Shaping a nanobody to fit a YtzH-like protein

How can a binder cover a helical surface where oily side chains lie among charged and polar ones? It has to shield the oily groups from water while giving each polar group it buries a partner. That is the problem facing this nanobody against a YtzH-like protein from Bacillaceae. All structures and binding effects here are computed rather than measured, and may be mistaken.

The target sequence: MPLTTKDQMNVLYDLLTEHAEECCGSVSEYQQIQRLARSLLSKKAINNDDFLQVLPQIYDYGRDGEVSNNDSNYVTSNQDQLNEWINSIQNSNY

The starting nanobody: QVQLQESGGGLVQAGGSLRLSCTASGRTSSIFLMGWFRQAPGKEREFVATVLWDGDDTDYADSVKGRFTISRDNAKNTVYLQMNSLKPEDTAVYYCAALFATDEPYRGVKLYWGQGTQVTVSS

Predicted starting complex, target first:
Amino acid sequence: MPLTTKDQMNVLYDLLTEHAEECCGSVSEYQQIQRLARSLLSKKAINNDDFLQVLPQIYDYGRDGEVSNNDSNYVTSNQDQLNEWINSIQNSNY
Amino acid sequence: QVQLQESGGGLVQAGGSLRLSCTASGRTSSIFLMGWFRQAPGKEREFVATVLWDGDDTDYADSVKGRFTISRDNAKNTVYLQMNSLKPEDTAVYYCAALFATDEPYRGVKLYWGQGTQVTVSS
Repeated sequence: MPLTTKDQMNVLYDLLTEHAEECCGSVSEYQQIQRLARSLLSKKAINNDDFLQVLPQIYDYGRDGEVSNNDSNYVTSNQDQLNEWINSIQNSNY
Repeated sequence: QVQLQESGGGLVQAGGSLRLSCTASGRTSSIFLMGWFRQAPGKEREFVATVLWDGDDTDYADSVKGRFTISRDNAKNTVYLQMNSLKPEDTAVYYCAALFATDEPYRGVKLYWGQGTQVTVSS
């Protein structure tokens, strides 16, 4: 059964939070971020909320991270953005 | 301002095909994604298909996979929906949507909707 939108947002929140708290992402995590963001772009377009506003950036984060060759500096250089995205996911639940 | 114009809707018998087109005009330089949504009578608008504007990354609702194909022509700022093997449950108003990313590194996006085109599939 496909994940609900709520489930996808929770998984994405967990992945982004892990990246914000640690130095390193894996290729599979970047791929999962891309897949979740891509799916959410389709599903959340109707809502037109603040989370939709950052979804393209989250998608690009996963795409660029996947090709970063597991560079630990990649995650650290995105720390401020990660925190912004995490906050946006939390605020979208209201 | 951006405007979206759909065309290609109509009446078709079950098993038939239609091709929808949607052309974006106005400030179109920052399209991130375009796609199609539909609303059947008495139901909420639902996702059908989307495509990223910088590649061939497509996404489809499960109900249309294998029957519908989304494609794009960036030179014409146009997205197409090829609908094959149509079923009566595909009857709906089909809306074009375009998502514009307006900034780098961190800015809002704009979502625009077309006025809709009716697709009616008779059994």

Residues are numbered sequentially along each chain, not by an antibody scheme. Each trial changes the baseline, meaning the best nanobody so far.

What does Y106K do in CDR3, where the tyrosine rests against target E84? It is predicted to diminish binding sharply, leaving no reliable binding pose. Lysine might seem a natural partner for glutamate, but the starting loop may depend on the aromatic ring.

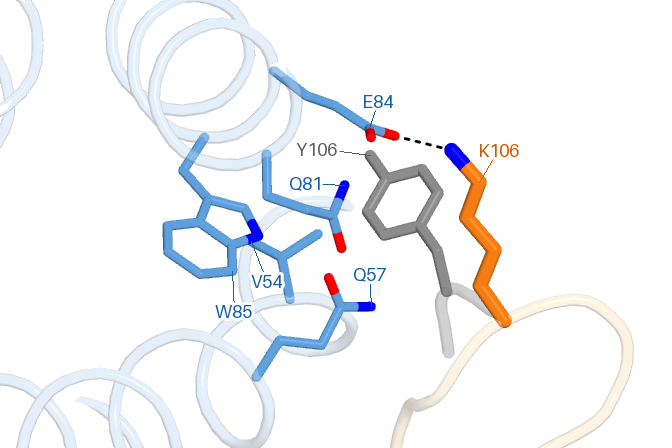
Y106K near target Q81, E84 and W85, with the old side chain gray, the new one orange and target residues blue. Dashes in these pictures mark polar contacts in a single prediction; the discussion ignores those that don't recur across predictions.

How do L52Q, D103E and L111N fare, when binder L52 touches target R38 and Y59, D103 has no steady partner, and L111 meets target A45 and N48? The variant is far inferior by the score and cannot be placed with confidence. Making two contacting leucines polar probably costs hydrophobic packing.

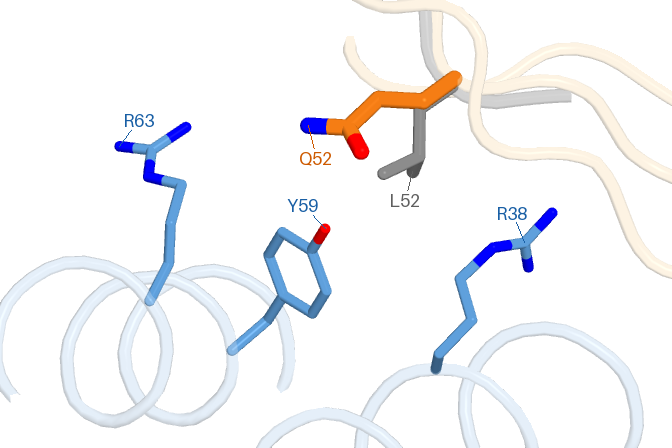
Binder L52Q, overlaid on the earlier pose, beside target R38, Y59 and R63.

What about T50V in CDR2, where threonine hydrogen-bonds to target R38 and S42? The predicted effect is strongly negative, and the pose becomes uncertain. Valine has nearly the same shape, which points to the missing hydroxyl as the cause.

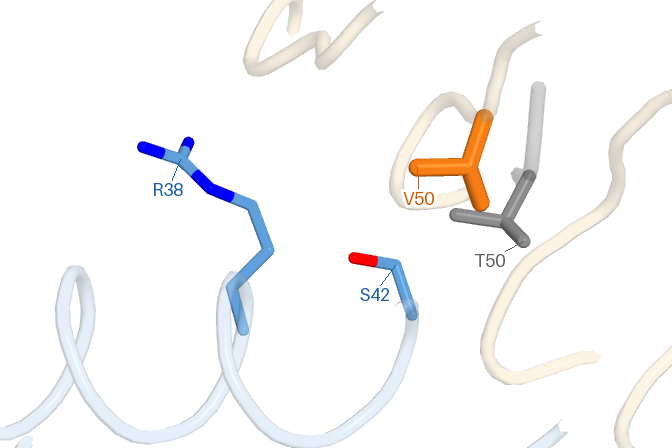
T50V beside target R38 and S42.

What follows from V109S, at a CDR3 valine that touches target L52, Q53 and P56 and bonds to Q53 through its backbone? This change is expected to enhance affinity and enters the baseline. Serine stays against Q53 and P56 and hydrogen-bonds to the Q53 backbone through both its hydroxyl and its own backbone. The loop appears to settle closer: binder L99 gains target P56, L111 gains target L52, and the R107 backbone bonds to target Q57.

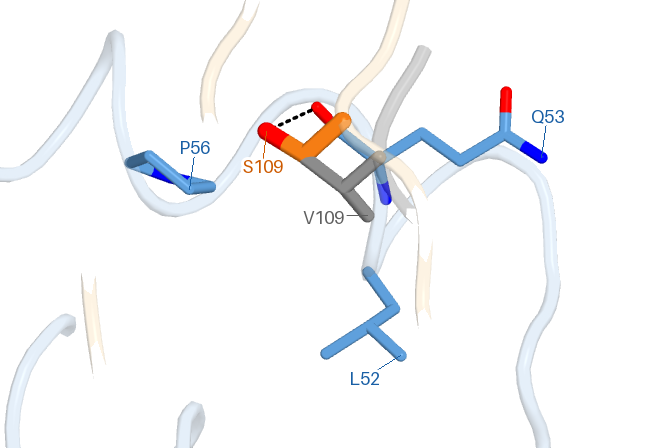
V109S among target L52, Q53 and P56.

How does the design respond to F32Y, Y106R and G108N, given that F32 in CDR1 lies against target L41, P56 and Y59, Y106 now meets target Q81, and G108 grazes target Q53? It is predicted to bind much more weakly. Y32 hydrogen-bonds to target D60 and the P56 backbone but leaves L41 and Y59. N108 leans on Q53, and R106 has no steady partner. The new polar bonds may not repay the lost hydrophobic contact.

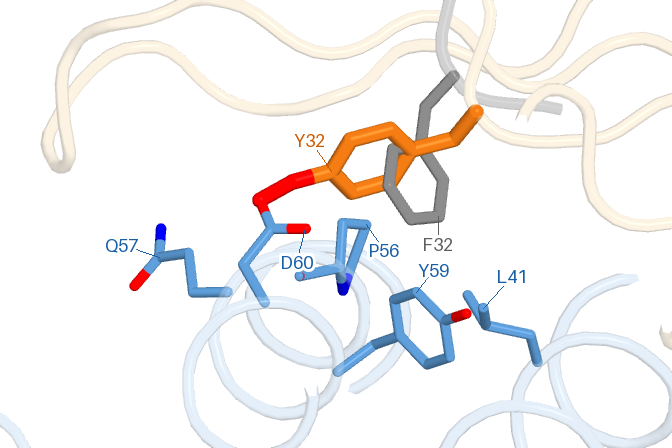
F32Y with target L41, P56, Y59 and D60.

What comes of T58V, L99H and R107V, where T58 brushes target R38, L99 covers target L52 and P56, and R107 has its backbone bond to Q57? They are expected to reduce affinity greatly, and no dependable pose emerges. A polar histidine on an oily patch is a plausible culprit, though it is not tested alone.

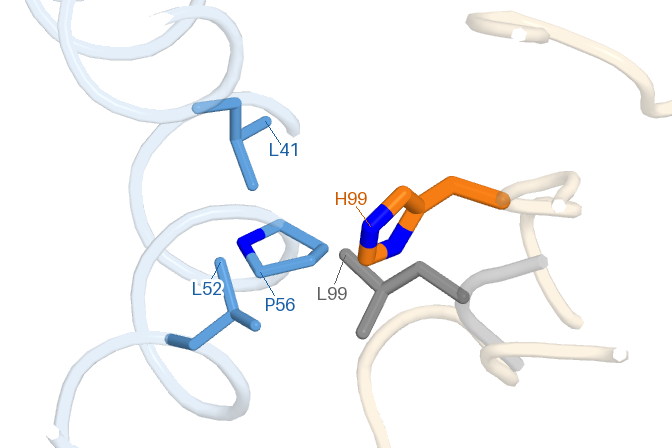
L99H near target L41, L52 and P56.

And F32T, D54Q and L111M, which replace the ring on target L41, P56 and Y59, a salt bridge to target R63, and a leucine against target A45, N48 and L52? The predicted effect is heavily negative. With the placement unresolved, one can only suspect that losing both ring and charge removes too much support.

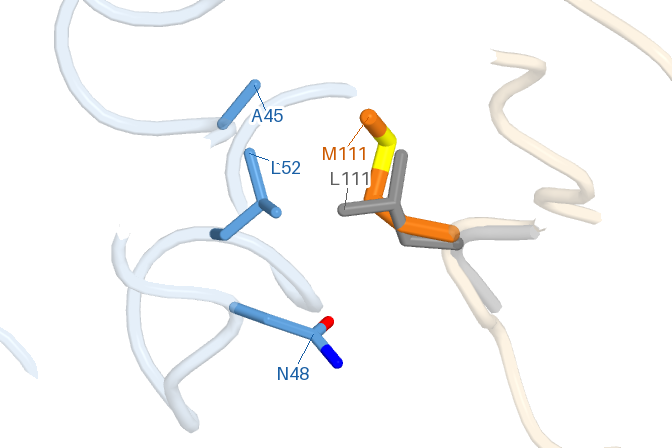
L111M, overlaid on the earlier pose, with target A45, N48 and L52.

What does Y106F do by removing the hydroxyl from the ring beside target Q81? Predicted binding is essentially unchanged, and the baseline keeps tyrosine. F106 makes no steady contact and the bond from binder R107 to Q57 disappears, so neither interaction seems essential.

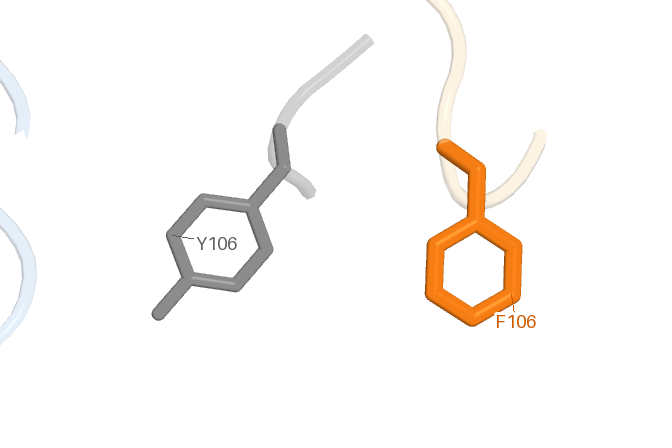
Y106F, with the old binder overlaid on the new pose and no target residue close enough to draw.

What happens with D59Y, R107K and S109T, when D59 hydrogen-bonds to target S42, R107 to Q57, and S109 to the Q53 backbone? The combination is far inferior by the score and lacks a convincing pose. Two changes are conservative, so suspicion falls on trading a small acid for a bulky ring, although the effects cannot be separated.

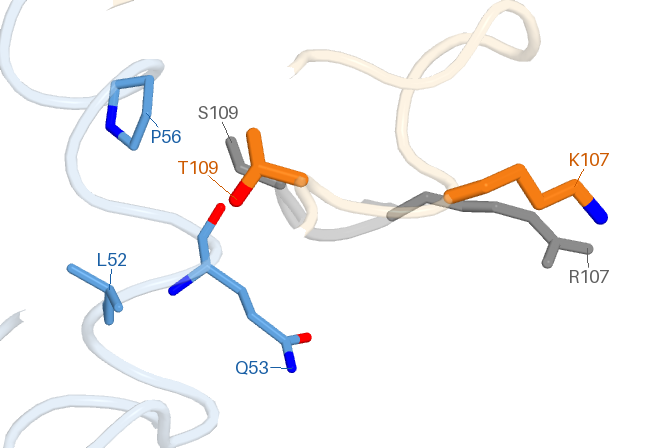
S109T and R107K, overlaid on the earlier pose, near target L52, Q53 and P56.

How does D57N fare, at a CDR2 aspartate that forms a salt bridge with target R38? It is predicted to diminish binding severely, and the nanobody has no settled position. Asparagine keeps the size but drops the charge, suggesting that the charge is what matters.

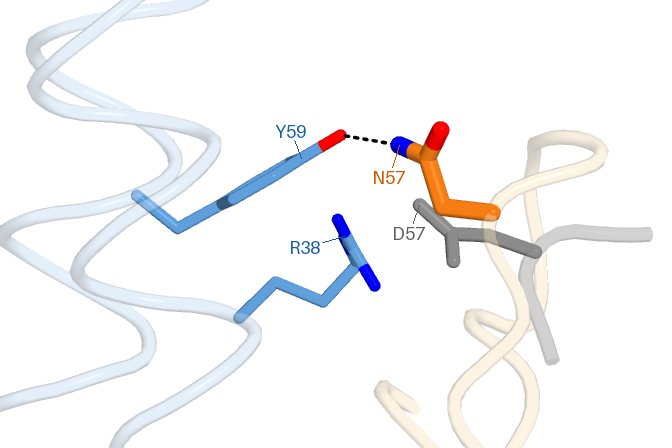
D57N beside target R38 and Y59.

What of L33V, L99I and Y106D, where L33 touches target L41, L99 touches target L52 and P56, and Y106 touches Q81? This variant is predicted to bind far more weakly, with no trustworthy pose. Valine and isoleucine branch nearer the backbone and may fit less well than leucine, though the new acid could also contribute.

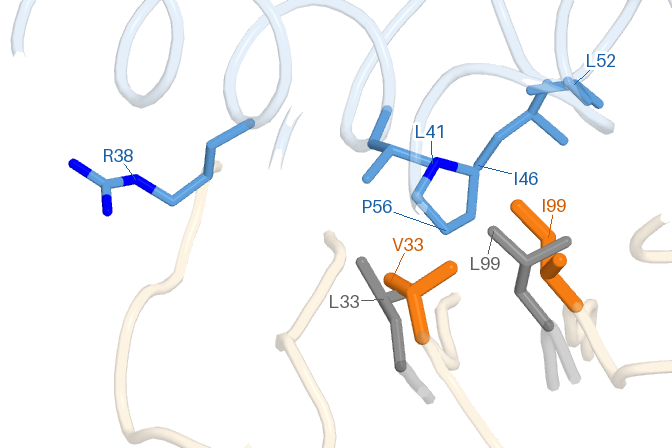
L99I and L33V near target L41, I46, L52 and P56.

How do T50S, D54R and Y106W work out, altering the residues that meet target R38 and S42, R63, and Q81, respectively? The predicted effect is negative. S50 keeps the hydrogen bonds but loses its packing against S42, and R54 pairs with target D60 instead of R63. W106 finds no steady partner, and binder R107 lets go of Q57. The replacement salt bridge apparently does not offset these losses.

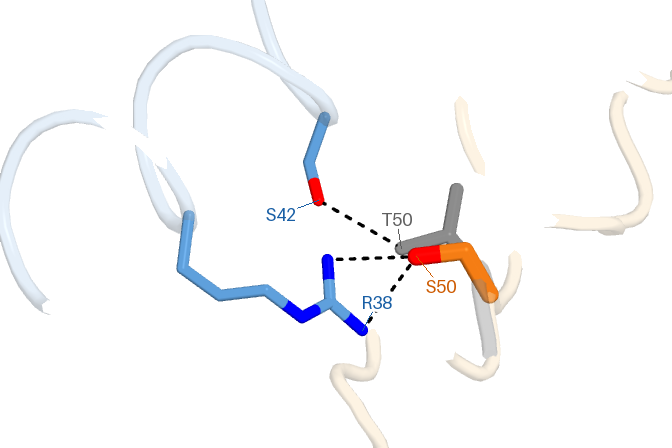
T50S beside target R38 and S42.

What does G108A bring, where glycine only skims target Q53? The two designs are about level by the score, so glycine stays. A108 rests on Q53 and binder A101 reaches target P56, but these small contacts seem to add little.

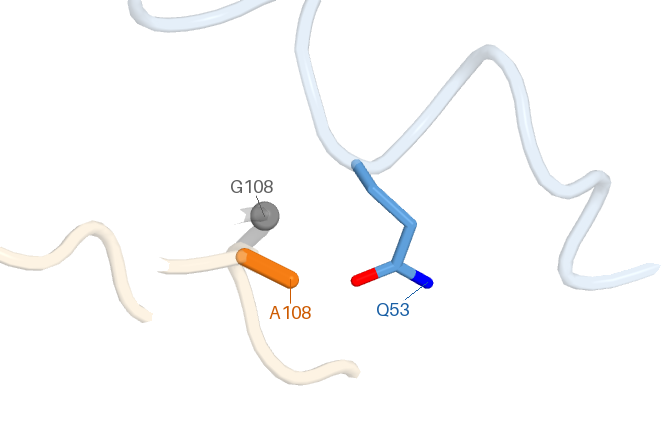
G108A beside target Q53.

What results from A101W, Y106K and G108S, given that A101 has no steady partner, Y106 meets Q81, and G108 grazes Q53? Together they are predicted to boost binding, and all join the baseline. W101 lies against target P56 and Q57, K106 makes no steady contact, and S108 brushes Q53 and Q57. Binder S109 loses its packing on Q53 but gains a bond to the backbone of target L52. The broad tryptophan ring is the likeliest contributor, and may explain why the lysine that fares poorly alone in the starting design is tolerated here.

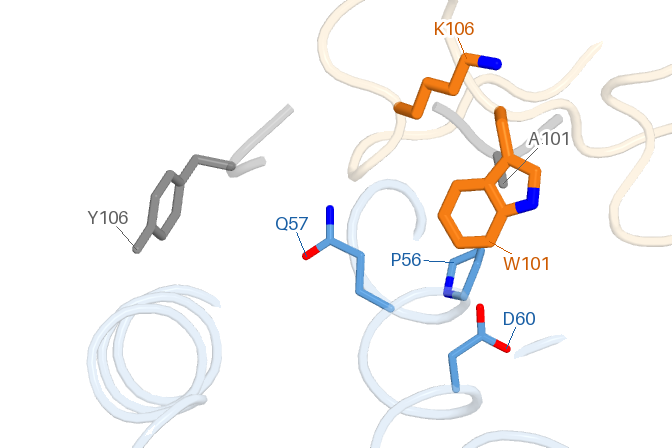
Y106K and A101W near target P56, Q57 and D60, with the old binder overlaid on the new pose.

Where do D57Y, R107G and L111G lead, when D57 pairs with R38, R107 bonds to Q57, and L111 covers target A45, N48 and L52? They are expected to reduce affinity steeply, and no clear pose remains. Losing the acid probably hurts, as with D57N, while the glycines may remove packing and loosen CDR3.

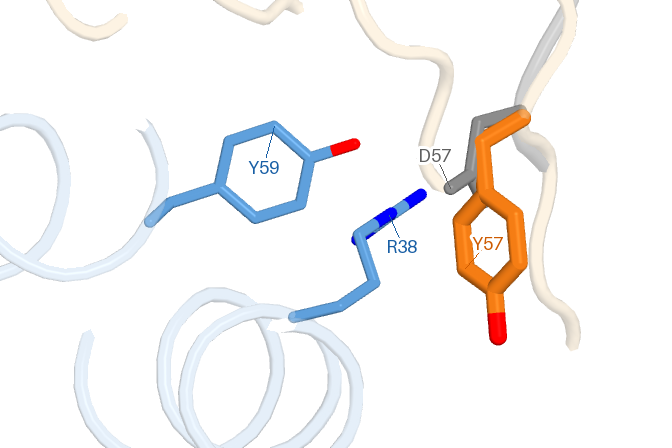
D57Y, overlaid on the earlier pose, with target R38 and Y59.

What about F32D, L33F and R107N, where F32 covers target L41, P56 and Y59, L33 also meets L41, and R107 bonds to Q57? By the score, the result is greatly inferior, and its placement is unreliable. Putting a charge on the oily patch is probably costly, and the larger neighbor may crowd it.

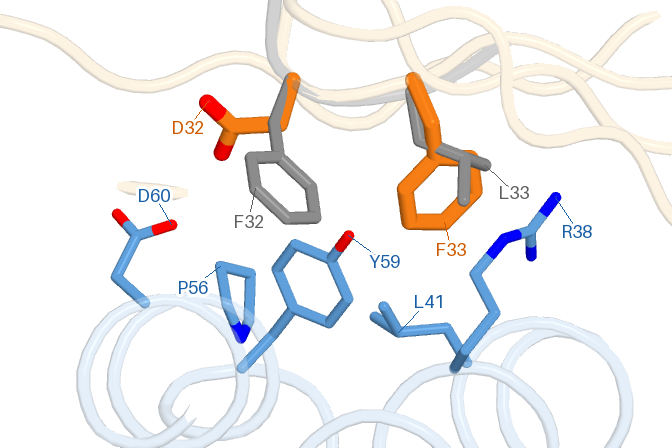
F32D and L33F, overlaid on the earlier pose, near target L41, P56 and Y59.

How do L52I, P105S and S109V fare, when binder L52 touches R38 and Y59, P105 has no steady partner, and S109 bonds to the backbone of target L52 and Q53? The variant is predicted to bind more tightly and becomes the baseline. I52 keeps only Y59, S105 stays free, and V109 lies against Q53 and P56 with a backbone bond to Q53. Elsewhere, binder F37 gains target S42, D57 bonds to target Y59, and D59 meets R38, while T50 loses its bonds to R38 and its packing on S42. Since serine outdoes valine at 109 when tested alone, the gain may come from this rearrangement around CDR2.

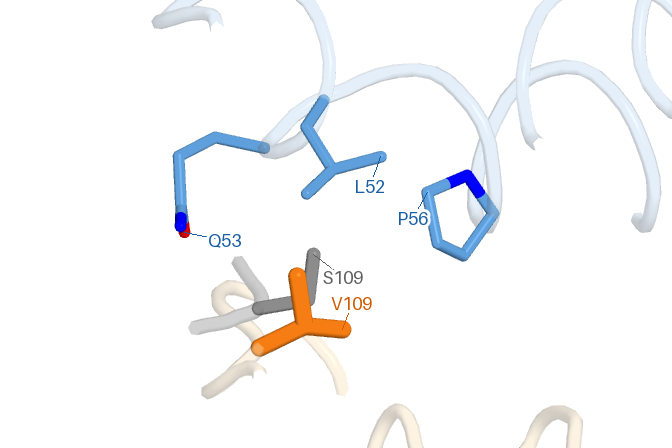
S109V among target L52, Q53 and P56.

This design, carrying L52I, A101W, P105S, Y106K and G108S, is the best overall. It is far superior to the start by the score, and its interface is predicted with confidence.

Its sequence: QVQLQESGGGLVQAGGSLRLSCTASGRTSSIFLMGWFRQAPGKEREFVATVIWDGDDTDYADSVKGRFTISRDNAKNTVYLQMNSLKPEDTAVYYCAALFWTDESKRSVKLYWGQGTQVTVSS

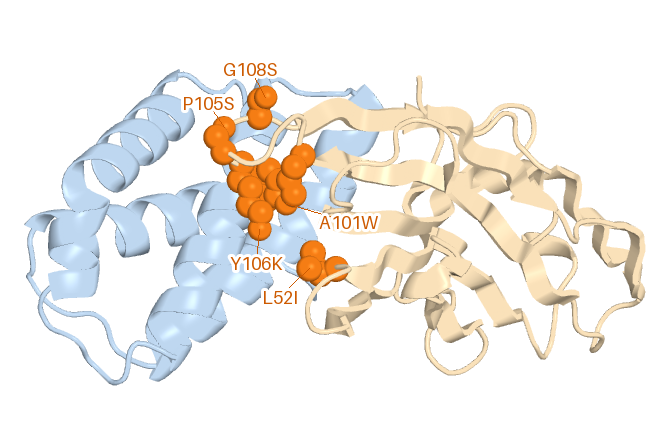
The final complex, with the target pale blue, the binder pale orange and side chains that differ from the start as orange spheres.

So what does this target want? The predictions favor hydrophobic cover for target L41, L52 and P56: an aromatic ring at binder position 32, leucines at 33, 99 and 111, and probably tryptophan at 101. Framework F37 and F47 extend that cover around target S42 and I46. They also favor acids in CDR2, with D57 and D59 facing target R38 and D54 facing R63, the evidence being clearest for D57. Binder position 109 accepts serine or valine depending on its surroundings, and a small hydroxyl side chain remains the safer choice at 50, although its contacts recede in the final design.

The predictions argue against neutralizing D57, putting polar groups on the oily patch, or removing the ring at binder 106 without other changes to support CDR3. Added hydrogen bonds deserve caution when they come at the cost of hydrophobic packing.